# Designing a minibinder against HdeB

Our target is the acid stress chaperone HdeB from Hyphomicrobiales.

Target sequence: MTRRFTAVTTLLAPTLVAAALGFASPATAEKIDLSTTTCKQFLTSSKDDITITLAWLDAYYKDEDAPPVIDSDKLAANAVKLAEYCAANPTIGLITAADKLFD

Starting binder: MFELAEKLKKAKDNKEKVKELLKEFKENGPGKYSSDLKGSSPEDIEMFFDAILDIVKLAAKYKMEELEQ

Computed backbone of the complex, before any changes:
Amino acid sequence: MTRRFTAVTTLLAPTLVAAALGFASPATAEKIDLSTTTCKQFLTSSKDDITITLAWLDAYYKDEDAPPVIDSDKLAANAVKLAEYCAANPTIGLITAADKLFD
Amino acid sequence: MFELAEKLKKAKDNKEKVKELLKEFKENGPGKYSSDLKGSSPEDIEMFFDAILDIVKLAAKYKMEELEQ
């Protein structure tokens, strides 16, 4: 008589769903391909993405024999130059802009 | 480092002061606004990059406004 209720076994599904919420942190770092990034995309990207992109560009345009030093003053000045150039040229490639400004 | 963040914080609501700050950075660099990041605390490094982001957003904003006029 009560055999149909035990056959439902529904108590297992709700409990396991709560455990599955461990997906809350898909902290998979997305790959950023700067060769396909436009100036508009750069300016509208997240705070973290803008920061890491500026740091990468700073390293990329150093002379081959330059010491591995981050010059905070130069990085900030270059950030202004890039931001203004990209605002005026939103559809050009970010690397194209960086080449013109820093190459 | 604290100097850069402080200047931006003091100027944030004054469009003319922000424009002068951006012109200074572009022409001369922040100079003593940025400190050597070596040996800095994680909080100091975060403040520096927060200030860089503010500079990027403000520079882009005011350049777009200039072009619209």

All structures and binding effects here are model predictions, and experiments might tell a different story.

## Along the target helix from D73 to A88

We begin with A to R at position 59, in the binder's fourth helix. This is predicted to impair binding. The alanine just grazes target V80, A83 and E84, and with arginine the binder cannot be placed reliably. Perhaps there is too little room, so we keep the starting design.

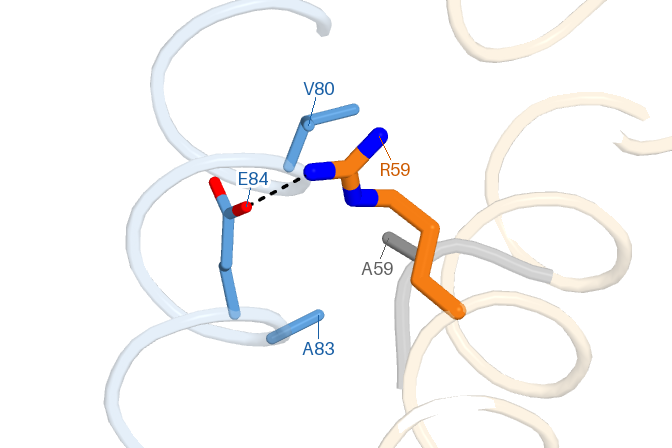
A to R at position 59, with the old side chain gray, the new one orange, and target V80, A83 and E84 blue. These views use one predicted model apiece and draw its polar contacts as dashes; the discussion ignores those that don't recur across predictions.

Next comes S to R at position 34, in the third helix, which is predicted to improve binding. Serine hydrogen-bonds to target D73, whereas arginine forms a salt bridge with it. Pairing the charges probably helps, although the whole binder also shifts. This mutant becomes the running best.

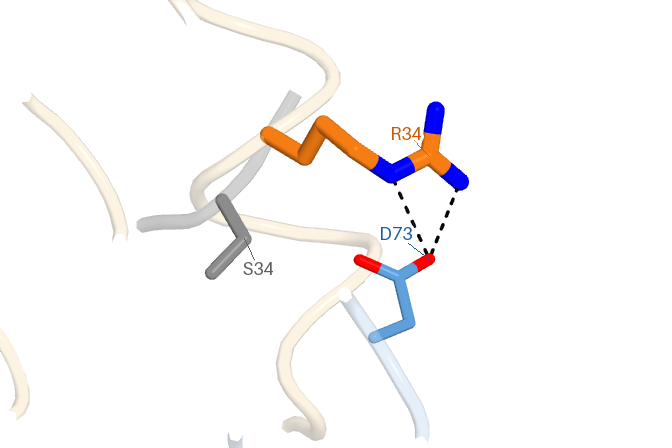
S to R at position 34 beside target D73, with the old binder overlaid on the new pose.

Now take L to K at position 53 with K to E at position 63. Together they are predicted to impair binding severely, and we drop them. Binder L53 lies against target K47 and I50, and binder K63 against A87 and A88; the mutant has no dependable docking. Lysine facing lysine could repel, but we cannot separate the two mutations.

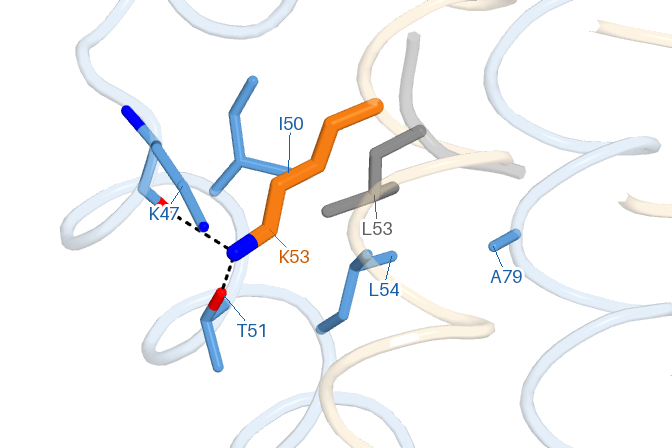
L to K at position 53, near target K47, I50 and T51.

We try P to V at position 30 with K to M at position 63. The pair is predicted to improve binding, and both carry forward. Proline rests on target D73, while valine only brushes D73 and A76. Methionine keeps the lysine's contact with target A87 but loses A88. These contacts don't explain the gain.

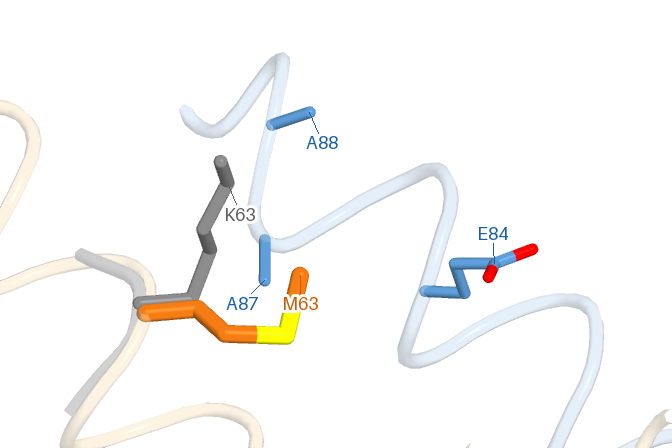
K to M at position 63, near target E84, A87 and A88.

## The patch around target L75 and A76

In the fourth helix, F to W at position 49 and I to F at position 52 are jointly predicted to improve binding. Tryptophan retains target T51, L75 and A76, reaches L54, and adds a hydrogen bond to T51. Where isoleucine hardly meets target A76, phenylalanine covers A76, A79 and V80. The larger side chains seem to fill this mostly nonpolar surface better, and both join the running best.

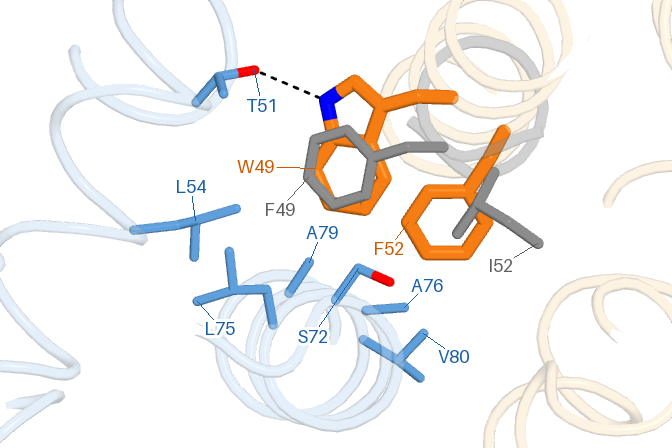
F to W at position 49 and I to F at position 52, with target T51, L54, L75, A76, A79 and V80.

What about going back, with R to S at position 34 and F to I at position 52? That is predicted to impair binding. The salt bridge to target D73 gives way to a hydrogen bond, and position 52 loses target A79 and V80. This agrees with the earlier gains, so arginine and phenylalanine stay.

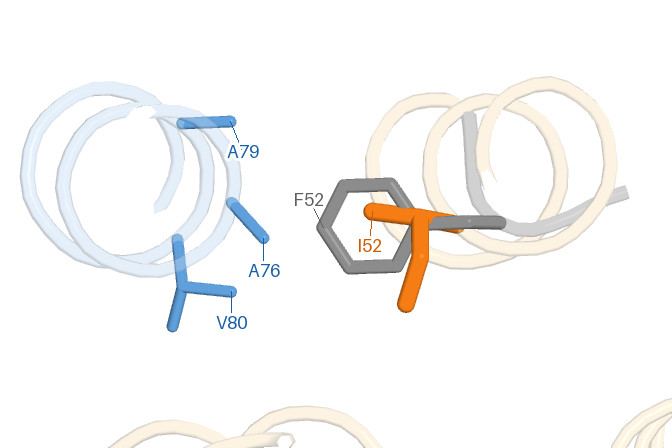
F to I at position 52, opposite target A76, A79 and V80.

## Around target L43 and I50

Farther along, M to N at position 64 is predicted to impair binding sharply. Methionine touches target L43 and A87, and with asparagine no trustworthy arrangement emerges. The shorter side chain may fail to reach across, so we keep methionine.

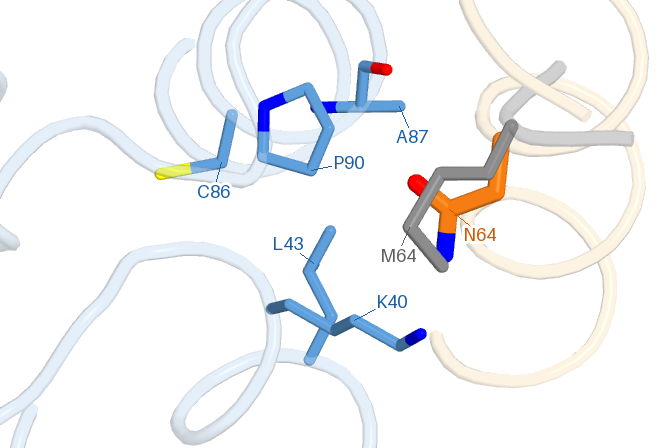
M to N at position 64, overlaid on the earlier pose near target L43, A87 and P90.

With K to L at position 57, predicted binding is essentially unchanged. Lysine hydrogen-bonds to the backbone of target L43 and S45 and leans on I50; leucine keeps only the I50 contact. Those hydrogen bonds look dispensable, but without a gain the running best retains lysine.

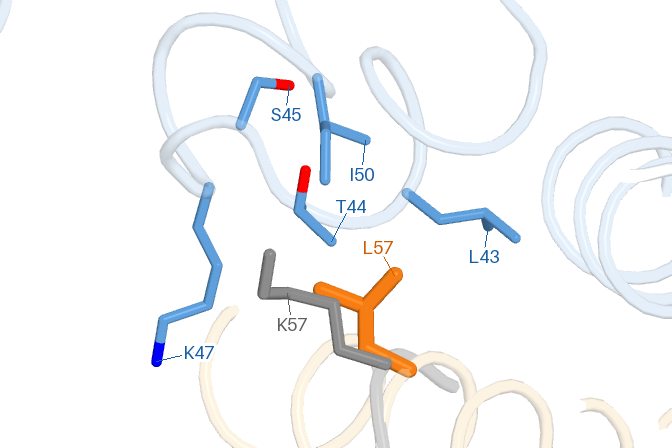
K to L at position 57, near target L43, S45 and I50.

The next mutant pairs D to Q at position 54 with K to W at position 57. It is predicted to impair binding, and we set it aside. Tryptophan spreads beyond target I50 onto F42, L43, A79 and A83, but glutamine gives up the aspartate's salt bridge to target K47. The lost charge pair may outweigh the added packing, though either mutation could be responsible.

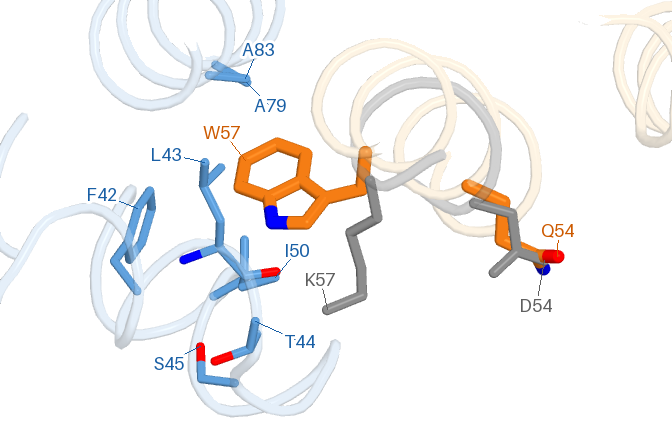
K to W at position 57 and D to Q at position 54, with target F42, L43, I50, A79 and A83.

Now we combine K to L at position 57 with A to F at position 60. This is predicted to impair binding greatly, so neither is kept. Leucine again holds only target I50. Alanine sits against target L43, but phenylalanine meets A83, E84 and A87 instead, and binder K26, M63 and M64 each lose a contact. Since the leucine alone is neutral, crowding by the ring is the likely cause.

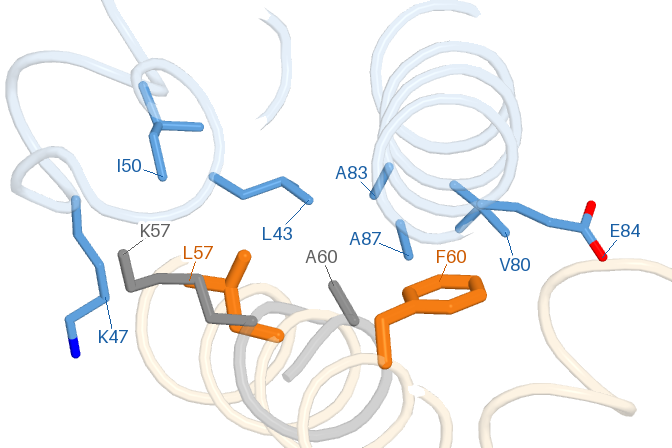
K to L at position 57 and A to F at position 60, with target L43, I50, A83, E84 and A87.

## The surface from target D73 to V80

On its own, F to D at position 52 is predicted to impair binding. The ring's contacts with target A76, A79 and V80 shrink to a faint touch on A76. A short, charged side chain presumably suits this greasy patch poorly, and phenylalanine stays.

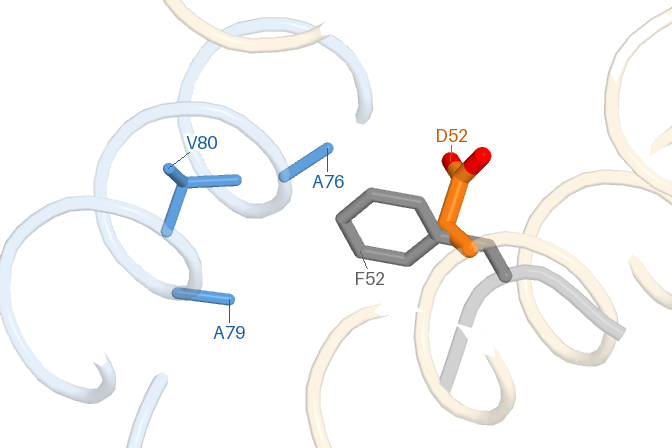
F to D at position 52, facing target A76, A79 and V80.

Consider R to M at position 34, W to F at position 49 and F to Q at position 52. The trio is predicted to impair binding heavily, and we discard it. Its placement is uncertain, but chemistry suggests reasons: methionine cannot form the salt bridge to target D73, phenylalanine cannot donate the hydrogen bond to T51, and glutamine offers no ring to A79 and V80.

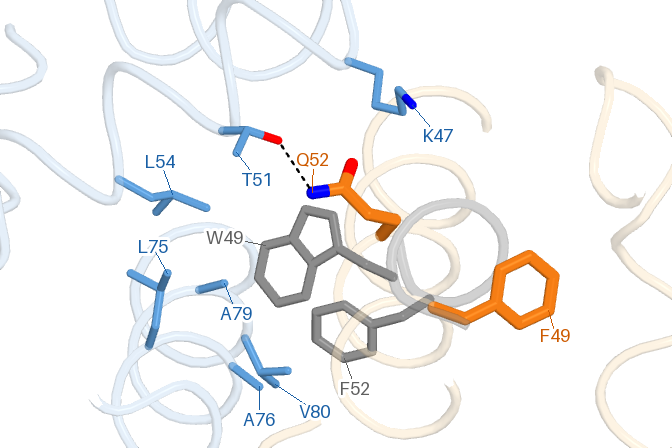
W to F at position 49 and F to Q at position 52, with target T51, L75, A76, A79 and V80.

## The flanks near target A87 and K47

For M to A at position 63, binding is predicted to hold steady. Methionine rests on target A87, which alanine scarcely reaches, so this contact appears to contribute little. The running best keeps methionine.

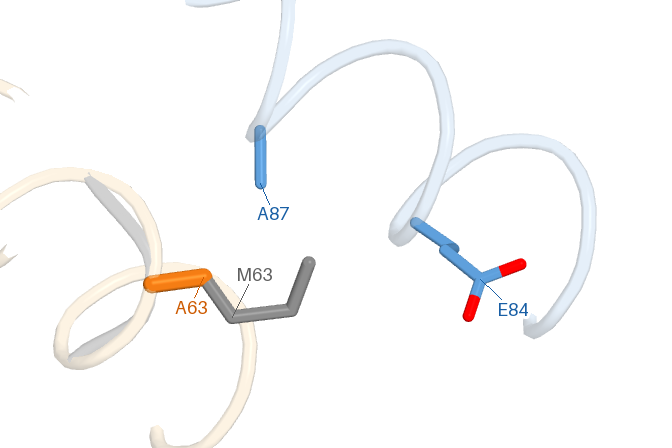
M to A at position 63, beside target E84 and A87.

Together, F to Y at position 25 and K to D at position 57 are predicted to impair binding markedly, and both are dropped. Binder F25 only skims target V80, while binder K57 bonds to the target backbone; the mutant finds no convincing fit. Leucine is tolerated at 57, so aspartate's negative charge near backbone carbonyls may be the trouble, though tyrosine could contribute.

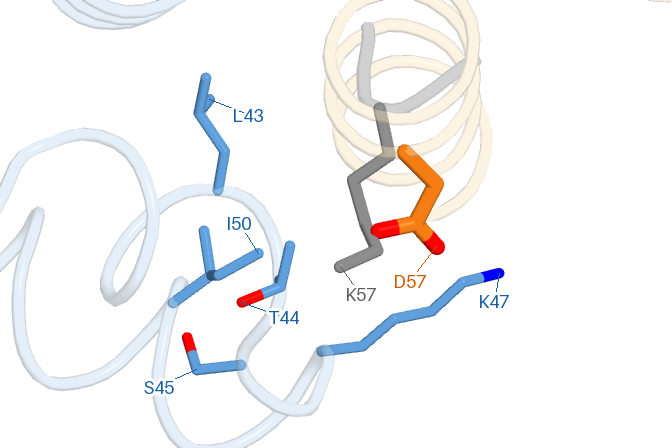
K to D at position 57, near target L43, S45, K47 and I50.

We turn to D to P at position 50, M to R at position 63 and L to F at position 67. This mutant is predicted to impair binding strongly, and we leave it behind. Proline loses the salt bridge to target K47 and may distort the helix. Arginine still meets target A87, while phenylalanine keeps P90 but loses A88. We cannot assign the damage to one mutation.

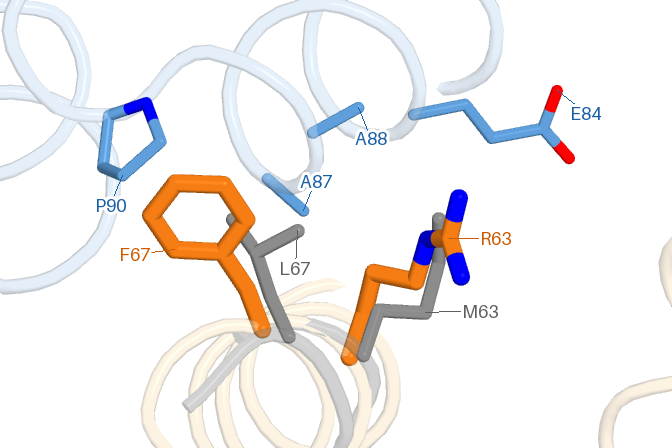
L to F at position 67 and M to R at position 63, with target A87, A88 and P90.

Next are K to L at position 12, L to A at position 22 and M to Q at position 64. They are predicted to improve binding, giving a new running best. Position 12 has no stable target contact either way, alanine largely withdraws from target V80, and glutamine keeps A87 but loses L43. Elsewhere, binder V30 gains a backbone hydrogen bond to target D73 and binder K26 reaches K81, while some other packing disappears. These mixed changes offer no clear explanation.

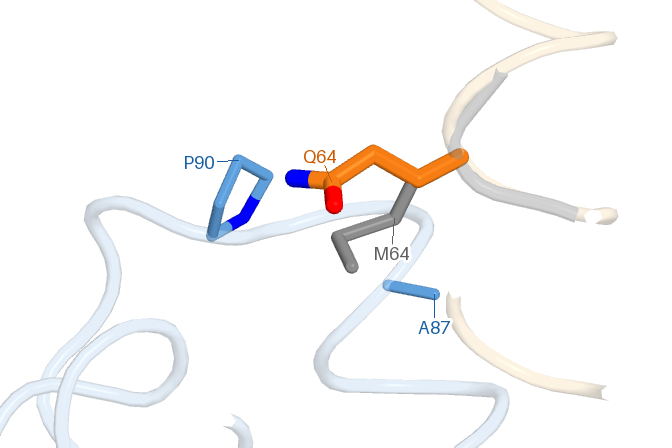
M to Q at position 64 near target A87 and P90, with the old binder overlaid on the new pose.

## Beyond the rim of the interface

With L to I at position 4 and K to R at position 38, predicted binding stays about level. Neither position holds a target contact before or after, and both mutations are conservative. We adopt neither.

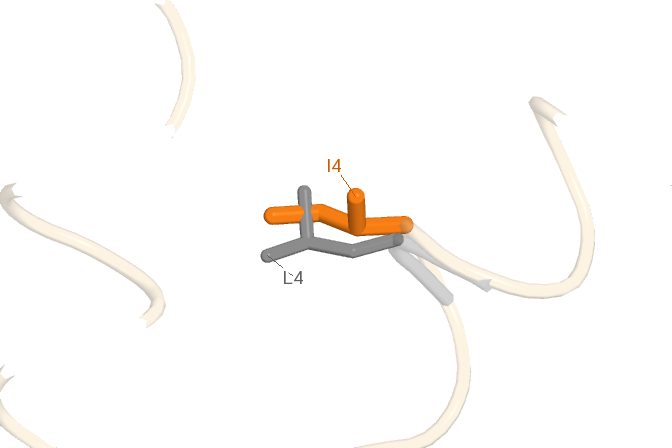
L to I at position 4, with no target residue close enough to draw.

## The interface as a whole

Our overall best is predicted to bind far better than the start, with a confidently modelled interface. Its new residues are L12, A22, V30, R34, W49, F52, M63 and Q64.

Final binder: MFELAEKLKKALDNKEKVKELAKEFKENGVGKYRSDLKGSSPEDIEMFWDAFLDIVKLAAKYMQEELEQ

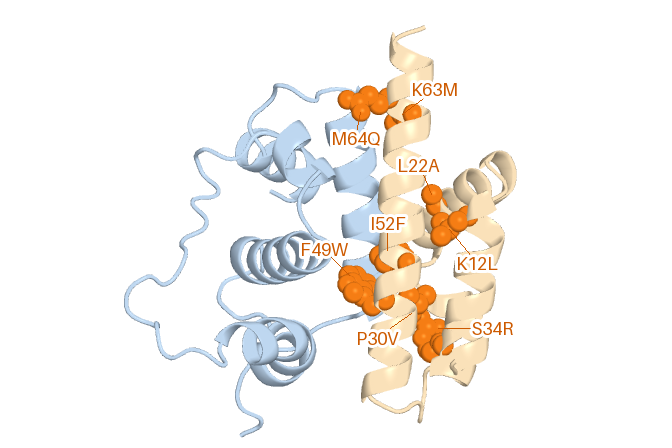
The final complex, with the target pale blue, the binder pale orange, and side chains that differ from the start as orange spheres.

So what does HdeB want? The predictions favor aromatic side chains on the binder's fourth helix: F52 over target A76, A79 and V80, alongside W49, which covers L75 and A76 and hydrogen-bonds to T51, though its separate benefit is untested. Around them they favor complementary charges, most clearly binder R34 against target D73. Binder D50 and D54 also pair with target K47, and binder K26 with target E84.

Farther along, the predictions favor a small residue at binder position 60 and a long one at 64 to reach target A87: methionine or, in the combination tried, glutamine. Position 57 tolerates leucine, and 63 tolerates alanine. They argue against arginine at 59, a bulky ring at 60, aspartate at 52 and asparagine at 64. Less certainly, because these come only in combinations, they also discourage lysine at 53, aspartate at 57 and giving up the acids that face target K47.